Nanobody substitutions against bacterial holo-[acyl-carrier-protein] synthase

A tyrosine on one of the helices of bacterial holo-[acyl-carrier-protein] synthase is the landmark of this site, which also takes in a loop, a short stretch of strand and a mix of charged and nonpolar helix residues. The binder is a 118-residue nanobody, numbered sequentially rather than by an antibody scheme. Every structure and binding outcome here comes from computation, not experiment.

Target sequence: MEIGVDCIPISRFKNIEKNKNLLKKIFTEKEMEYCLKRKPSKQHFAVRFAAKEAILKALYPLNIILPLNQIEILNQEKTGQPYVNIKNLPKKLNIKLSLSHAGNMAIAHALIYK

Starting nanobody: QVQLQESGGGLVQAGGSLRLSCAGSGRTENIYQIAWFRQAPGKEREFVSSIRLIFGTTVYRDSVKGRFTIARDNAANAVYLQMNSLKPEDTAVYYCAAITDFFGGPYWGQGTQVTVSS

Co-folded model of the target and the binder:
Amino acid sequence: MEIGVDCIPISRFKNIEKNKNLLKKIFTEKEMEYCLKRKPSKQHFAVRFAAKEAILKALYPLNIILPLNQIEILNQEKTGQPYVNIKNLPKKLNIKLSLSHAGNMAIAHALIYK
Amino acid sequence: QVQLQESGGGLVQAGGSLRLSCAGSGRTENIYQIAWFRQAPGKEREFVSSIRLIFGTTVYRDSVKGRFTIARDNAANAVYLQMNSLKPEDTAVYYCAAITDFFGGPYWGQGTQVTVSS
């Protein structure tokens, strides 16, 4: 069982919408669509970035490193609960997320188990 | 597409310092995270430190916090790991790994030996 946490200032994402090349390196099209429909969008980008980083930190002990845009953070339609989609994991893993933001801070916690 | 070369390893007495460098060649403009791992003989490879080149965020293994510093050297187009207050248990082969926006990877270097004598 592995855990990861990341915390990042939301203000770091003020101008990310204007940098399309950077967005594509970090986020999938589905994530961008979700975040851009919400105003302001910056906290939604920030918490997804924190989620990807938390997942990476939990993957490091398993010797797994992935590009950020290969770690997709989505929400279930009925509940809004976040979940993770990763196509190219070399092992079967279950990943649970908790996401939050308050003030200028976004935080994500990831739990990874077999 | 991306080749990494570690340097700066060697033999040092306990309490000493070394600076490792991870230099990239090839299509390095797409690297957005560099991580250091280490592997001692007979042990599993373990995470040491990482830097997100986007935003500059750093992460450290707890046992190296306060002793090791990861940073980008923009002048050398490299990432370095400054290792201070070295202990015999830091003895290992140190590897850097790069995360890019290419399919495939991560890209690993060949490793550099660090030996800390008492």

At the start, binder Q33, F47 and S50 gather around target Y60. In CDR2, I54 rests on target L22 and I26, and F55 lies against target I8, R12, F13 and F49. In CDR3, I99 covers the target loop from I65 to P67. Each mutant is compared with the parent, the best design so far.

The predicted interface for R52→Q in CDR2 with F103→E in CDR3 is better than the parent's. R52 gives up a salt bridge with target E53, and the glutamine only grazes that residue and target F49. Position 103 loses a faint contact with target Q70. These contacts do not explain the gain. Both substitutions carry forward.

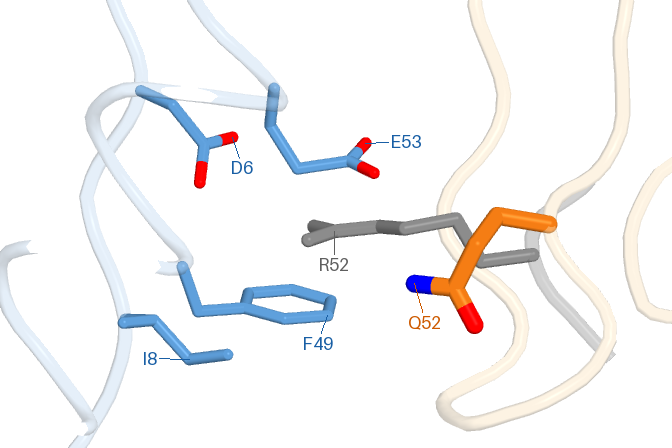
R52→Q, with the old side chain in gray, the new one in orange, and target D6, I8, F49 and E53 in blue. The close-ups each come from a single predicted structure, whose polar contacts are dashed; the discussion ignores those that don't recur across predictions.

Y32→W in CDR1 with S50→E in CDR2 is predicted to be a wash. The tryptophan leaves target P67 and L68, dropping a hydrogen bond to the backbone there, and settles on target L22 and K25. E50 keeps the hydrogen bond to target Y60 but brings a negative charge near target E53. Gains and losses may cancel. The parent stays.

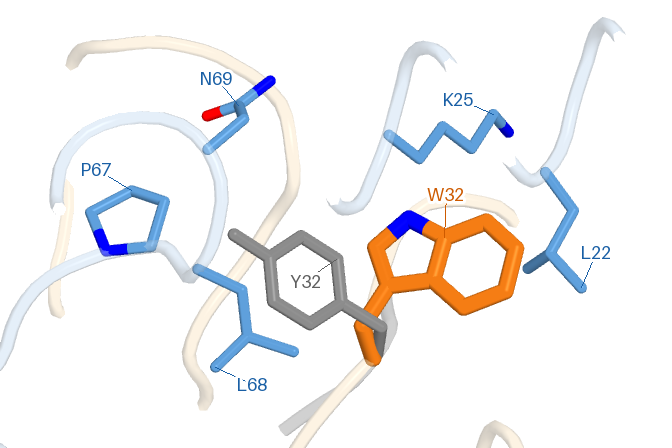
Y32→W with target L22, K25, P67 and L68.

Modelled binding improves under T57→R in CDR2 with F102→N and G104→S in CDR3. Where T57 only brushes target E53, the longer arginine forms a salt bridge with target D6, hydrogen bonds to the backbone of C7 and leans on I8. It also nears the like-charged target K57, and binder F47 loses a backbone hydrogen bond to target N63. Positions 102 and 104 make no lasting contact before or after, so the arginine is a plausible cause, though not isolated. All three are kept.

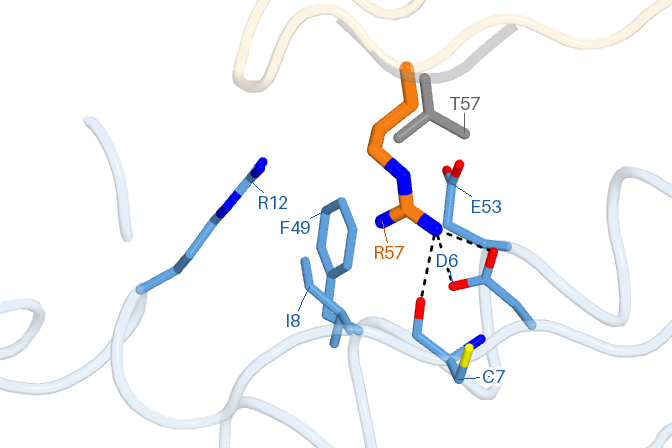
T57→R with target D6, C7, I8 and E53.

F55→P in CDR2 greatly weakens predicted binding. Of target I8, R12, F13 and F49, proline holds only F49, and the backbone hydrogen bond to R12 goes. Binder S50, I54 and R57 also lose contacts, suggesting that proline distorts the loop as well as removing the aromatic ring. The mutant is dropped.

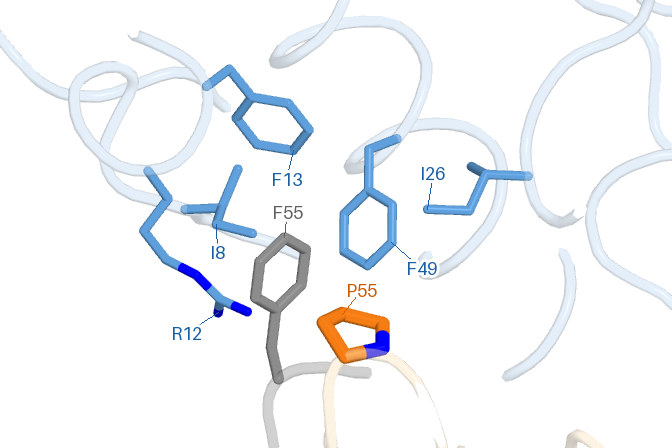
F55→P with target I8, R12, F13 and F49.

In the CDR2 mutant S50→M with Q52→Y, the computed interaction is weakened. M50 stays on target Y60, and Y52 adds a hydrogen bond to target E53 and contact with L68. However, binder F55 comes away from target I8 and R12, so the added bulk may displace a more valuable neighbor. Neither substitution is kept.

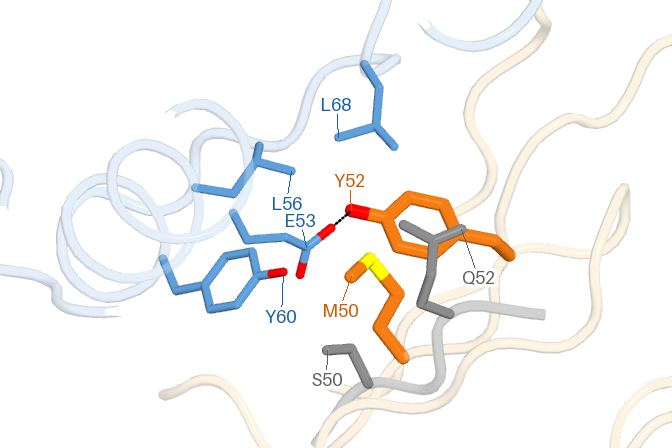
Q52→Y and S50→M with target E53, L56, Y60 and L68.

The predicted interface for I99→G with E103→Y, both in CDR3, is about equal to the parent's. Glycine gives up most of the contact with target I65 and P67, while the tyrosine settles against target Q70 and binder Q33 reaches target I65. This looks like an even trade, and the parent stands.

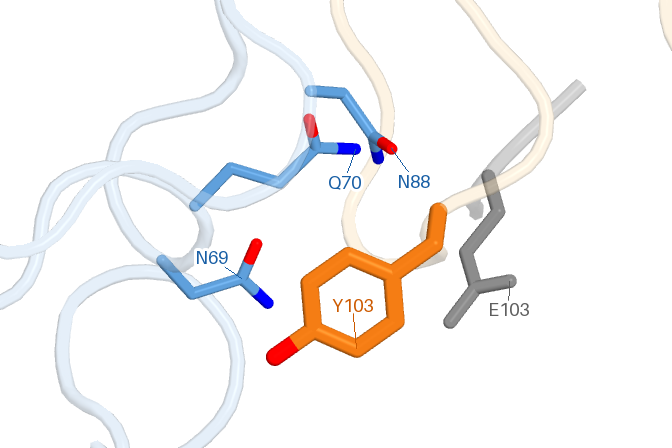
E103→Y with target N69, Q70 and N88.

F55→D is a predicted setback. Aspartate hardly reaches target I8, R12 and F49, and loses F13. A short, charged side chain seems a poor match for this largely nonpolar patch, even with the positive R12 close by. The phenylalanine stays.

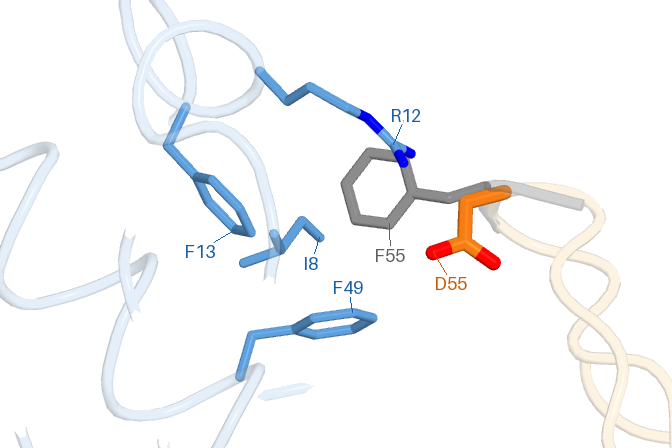
F55→D with target I8, R12, F13 and F49.

Modelled binding is impaired under I54→M in CDR2 with T100→L in CDR3. Methionine meets the same target residues as isoleucine, L22 and I26, and position 100 skims target P67 either way. The contacts offer no explanation, and the pair is set aside.

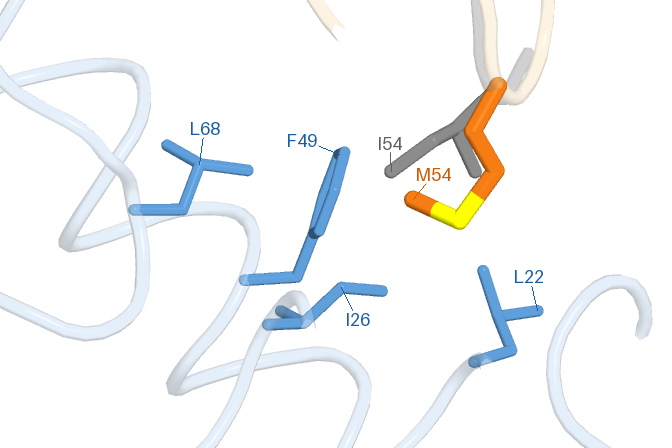
I54→M with target L22, I26, F49 and L68.

T100→L alone strengthens predicted binding. The leucine still only skims target P67, so the effect is probably indirect. Binder Q33 moves its hydrogen bond from target Y60 to the backbone of L66, and framework R45 meets target N63, while binder Y32 and D101 lose contacts. This points to I54→M as the liability in the previous mutant, perhaps because a branched, less flexible side chain fits better there. L100 joins the parent.

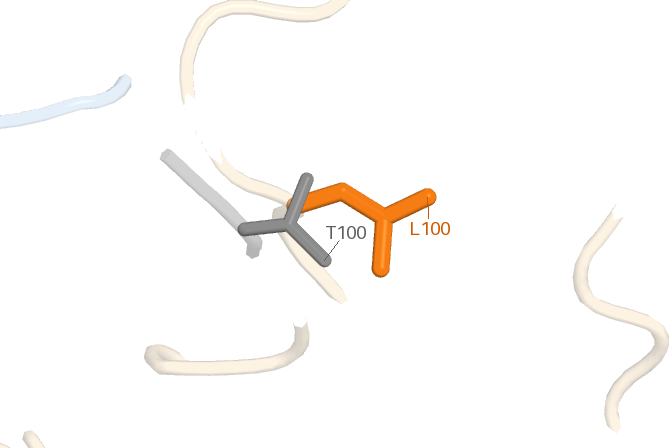
T100→L, with no target residue near enough to draw.

In the CDR3 mutant D101→L, the computed interaction is much weaker. The aspartate has no stable contact, whereas leucine lies against target K25. Binder N30 and Y32 gain contacts too, but binder Q33 and I99 release target L66, and framework F37 leaves target N63. The cost may be a looser hold on the target loop. The parent is unchanged.

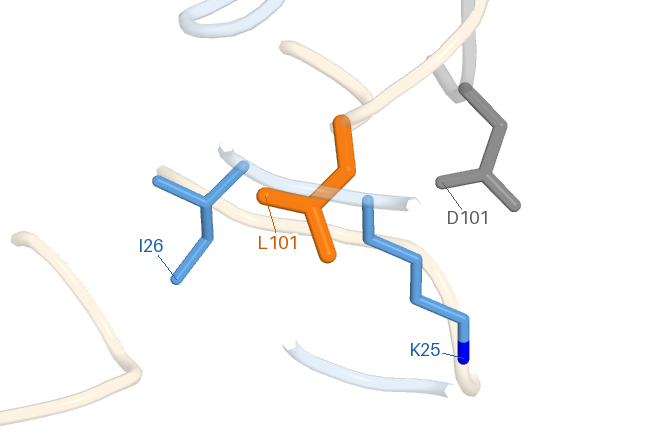
D101→L with target K25 and I26.

The predicted interface for R57→V with D101→H is far worse than the parent's. Valine, short and neutral, loses the arginine's links to target D6, C7 and I8. Histidine reaches target K25, and binder Q33 and I99 again let go of target L66. Either substitution could be responsible, and neither is kept.

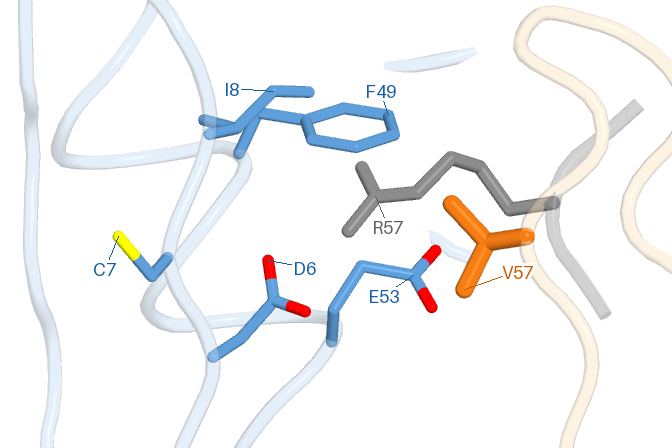
R57→V with target D6, C7, I8 and E53.

I99→A with D101→L is a predicted improvement. Alanine keeps the contacts with target I65, L66 and P67, and leucine adds one with target K25. Binder Q33 regains its hydrogen bond to target Y60, and framework F37 meets target I65. Since D101→L alone fares so poorly on this same parent, the smaller residue at 99 may give CDR3 room to reach K25 without leaving the loop. Both carry forward.

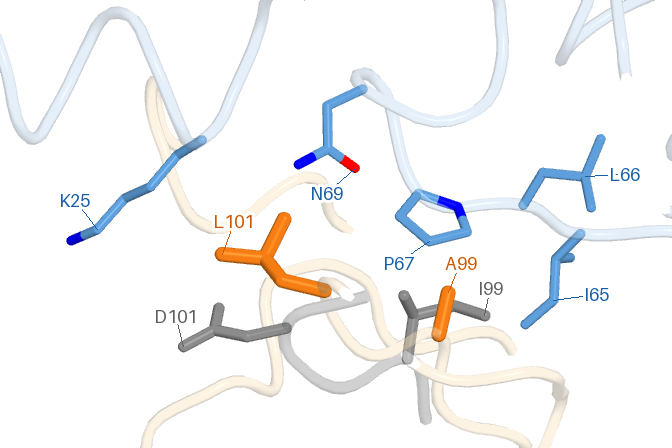
I99→A and D101→L with target K25, I65, L66 and P67.

Modelled binding is sharply impaired under R57→Y. Tyrosine rests on target I8 and E53, but the salt bridge with target D6 and the hydrogen bond to the C7 backbone disappear. As a lone substitution, it suggests that bulk cannot replace the arginine's charge and hydrogen bonding. R57 stays.

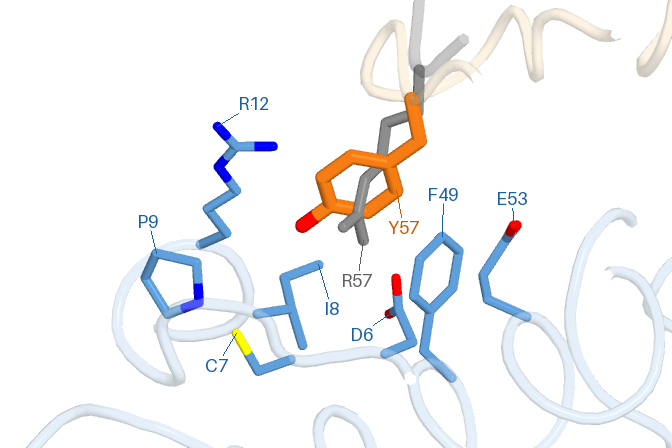
R57→Y with target D6, C7, I8 and E53.

Q33→N in CDR1 with L53→F in CDR2 strengthens predicted binding. The shorter amide keeps the hydrogen bond to target Y60 and adds contact with target I65, which framework F37 gives up. Position 53 has no lasting contact in either form, but its neighbor I54 gains target L22 and F49, possibly through a shift in CDR2. The credit cannot be divided, and both enter the parent.

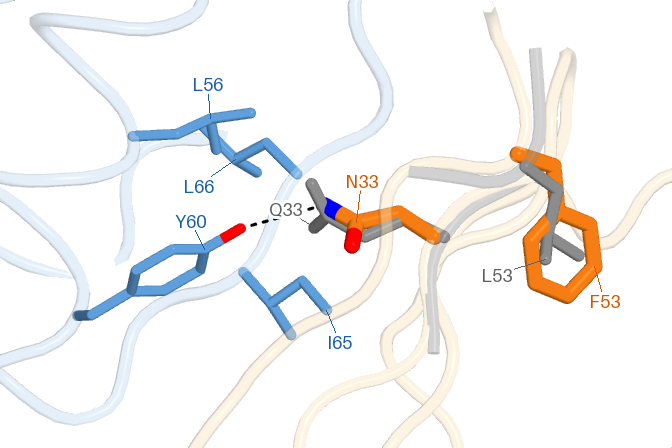
Q33→N and L53→F with target L56, Y60, I65 and L66.

In the CDR2 mutant F55→R with V59→F, the computed interaction is greatly weakened. R55 gains a salt bridge with target D6 and a hydrogen bond to the C7 backbone, but it stops packing against target R12 and F13 and sets a positive charge beside R12. F59 keeps target K57 and loses Y60. The new polar contacts apparently fail to repay these costs. Both are discarded.

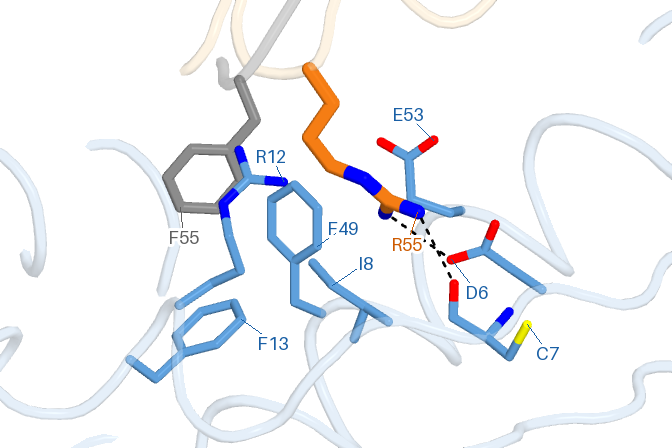
F55→R with target D6, C7, R12 and F13.

The predicted interface for R57→M in CDR2 with A97→W and A99→M in CDR3 is far worse than the parent's. M57 touches target I8 and F49 but loses the bonds to D6 and C7. W97 makes fuller contact with target I65, and M99 covers the same loop residues as alanine. Losing the arginine fits the earlier results, though crowding in CDR3 may contribute. The parent is retained.

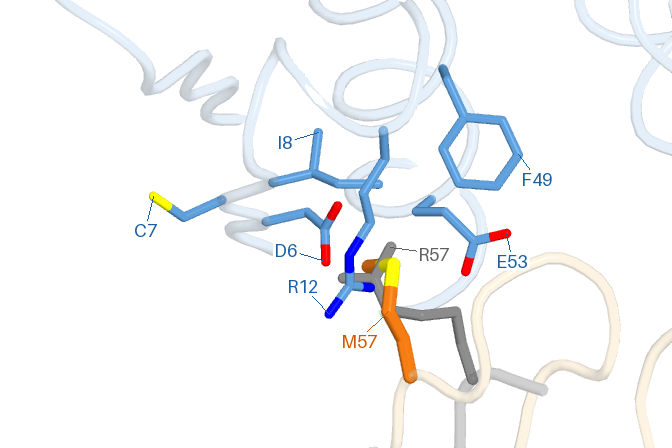
R57→M with target D6, C7, I8 and F49.

F55→Y with R57→Y is predicted to be a large setback. Y55 holds target I8, R12 and F49 but loses F13. Y57 trades target D6, C7 and I8 for a hydrogen bond and packing with target K57. R57→Y is already costly alone, so the effect of the hydroxyl at 55 remains unclear. Neither is kept.

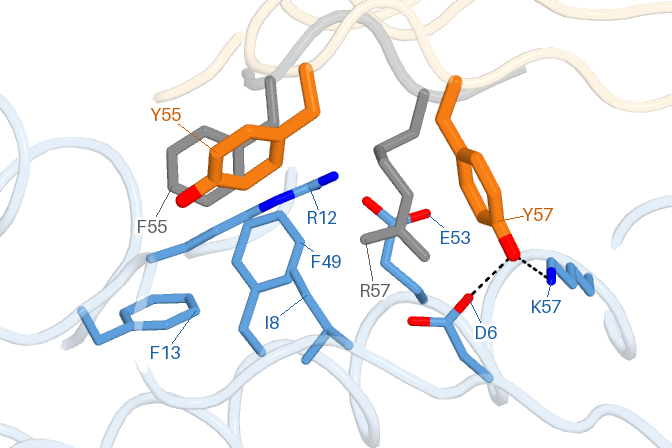
F55→Y and R57→Y with target D6, I8, R12, F13, F49 and K57.

The best design overall is the parent formed by Q33→N and L53→F, which also carries R52→Q, T57→R, I99→A, T100→L, D101→L, F102→N, F103→E and G104→S. Its predicted binding is far better than the starting nanobody's, and its interface is modelled with confidence.

Final nanobody: QVQLQESGGGLVQAGGSLRLSCAGSGRTENIYNIAWFRQAPGKEREFVSSIQFIFGRTVYRDSVKGRFTIARDNAANAVYLQMNSLKPEDTAVYYCAAALLNESGPYWGQGTQVTVSS

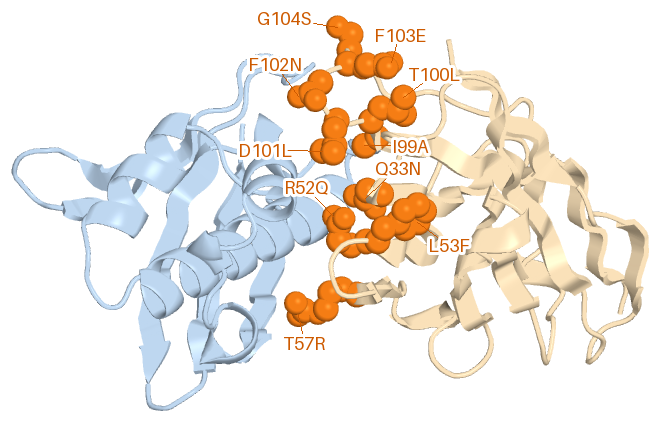
The final complex, with the target in pale blue, the binder in pale orange and side chains that differ from the start as orange spheres.

The predictions favor a binder anchored through CDR2. Arginine at 57 pairs with target D6 and the backbone of C7, phenylalanine at 55 covers target I8, R12, F13 and F49, and isoleucine at 54 fits against target L22 and I26. Around target Y60, they favor small hydrogen-bonding side chains, binder N33 and S50, supported by F47 and V59. In CDR3, they favor alanine at 99 on the target loop from I65 to P67, combined with leucine at 101 on target K25 and a leucine at 100 that seems to act indirectly.

They disfavor neutral replacements for binder R57, proline or aspartate at 55, and leucine at 101 while 99 is still isoleucine. On evidence from combined substitutions, methionine at 54, arginine at 55 and added bulk at both 50 and 52 are also best avoided. A new contact seems to help little when it costs the hold on target D6, the patch around F13 or the loop at L66.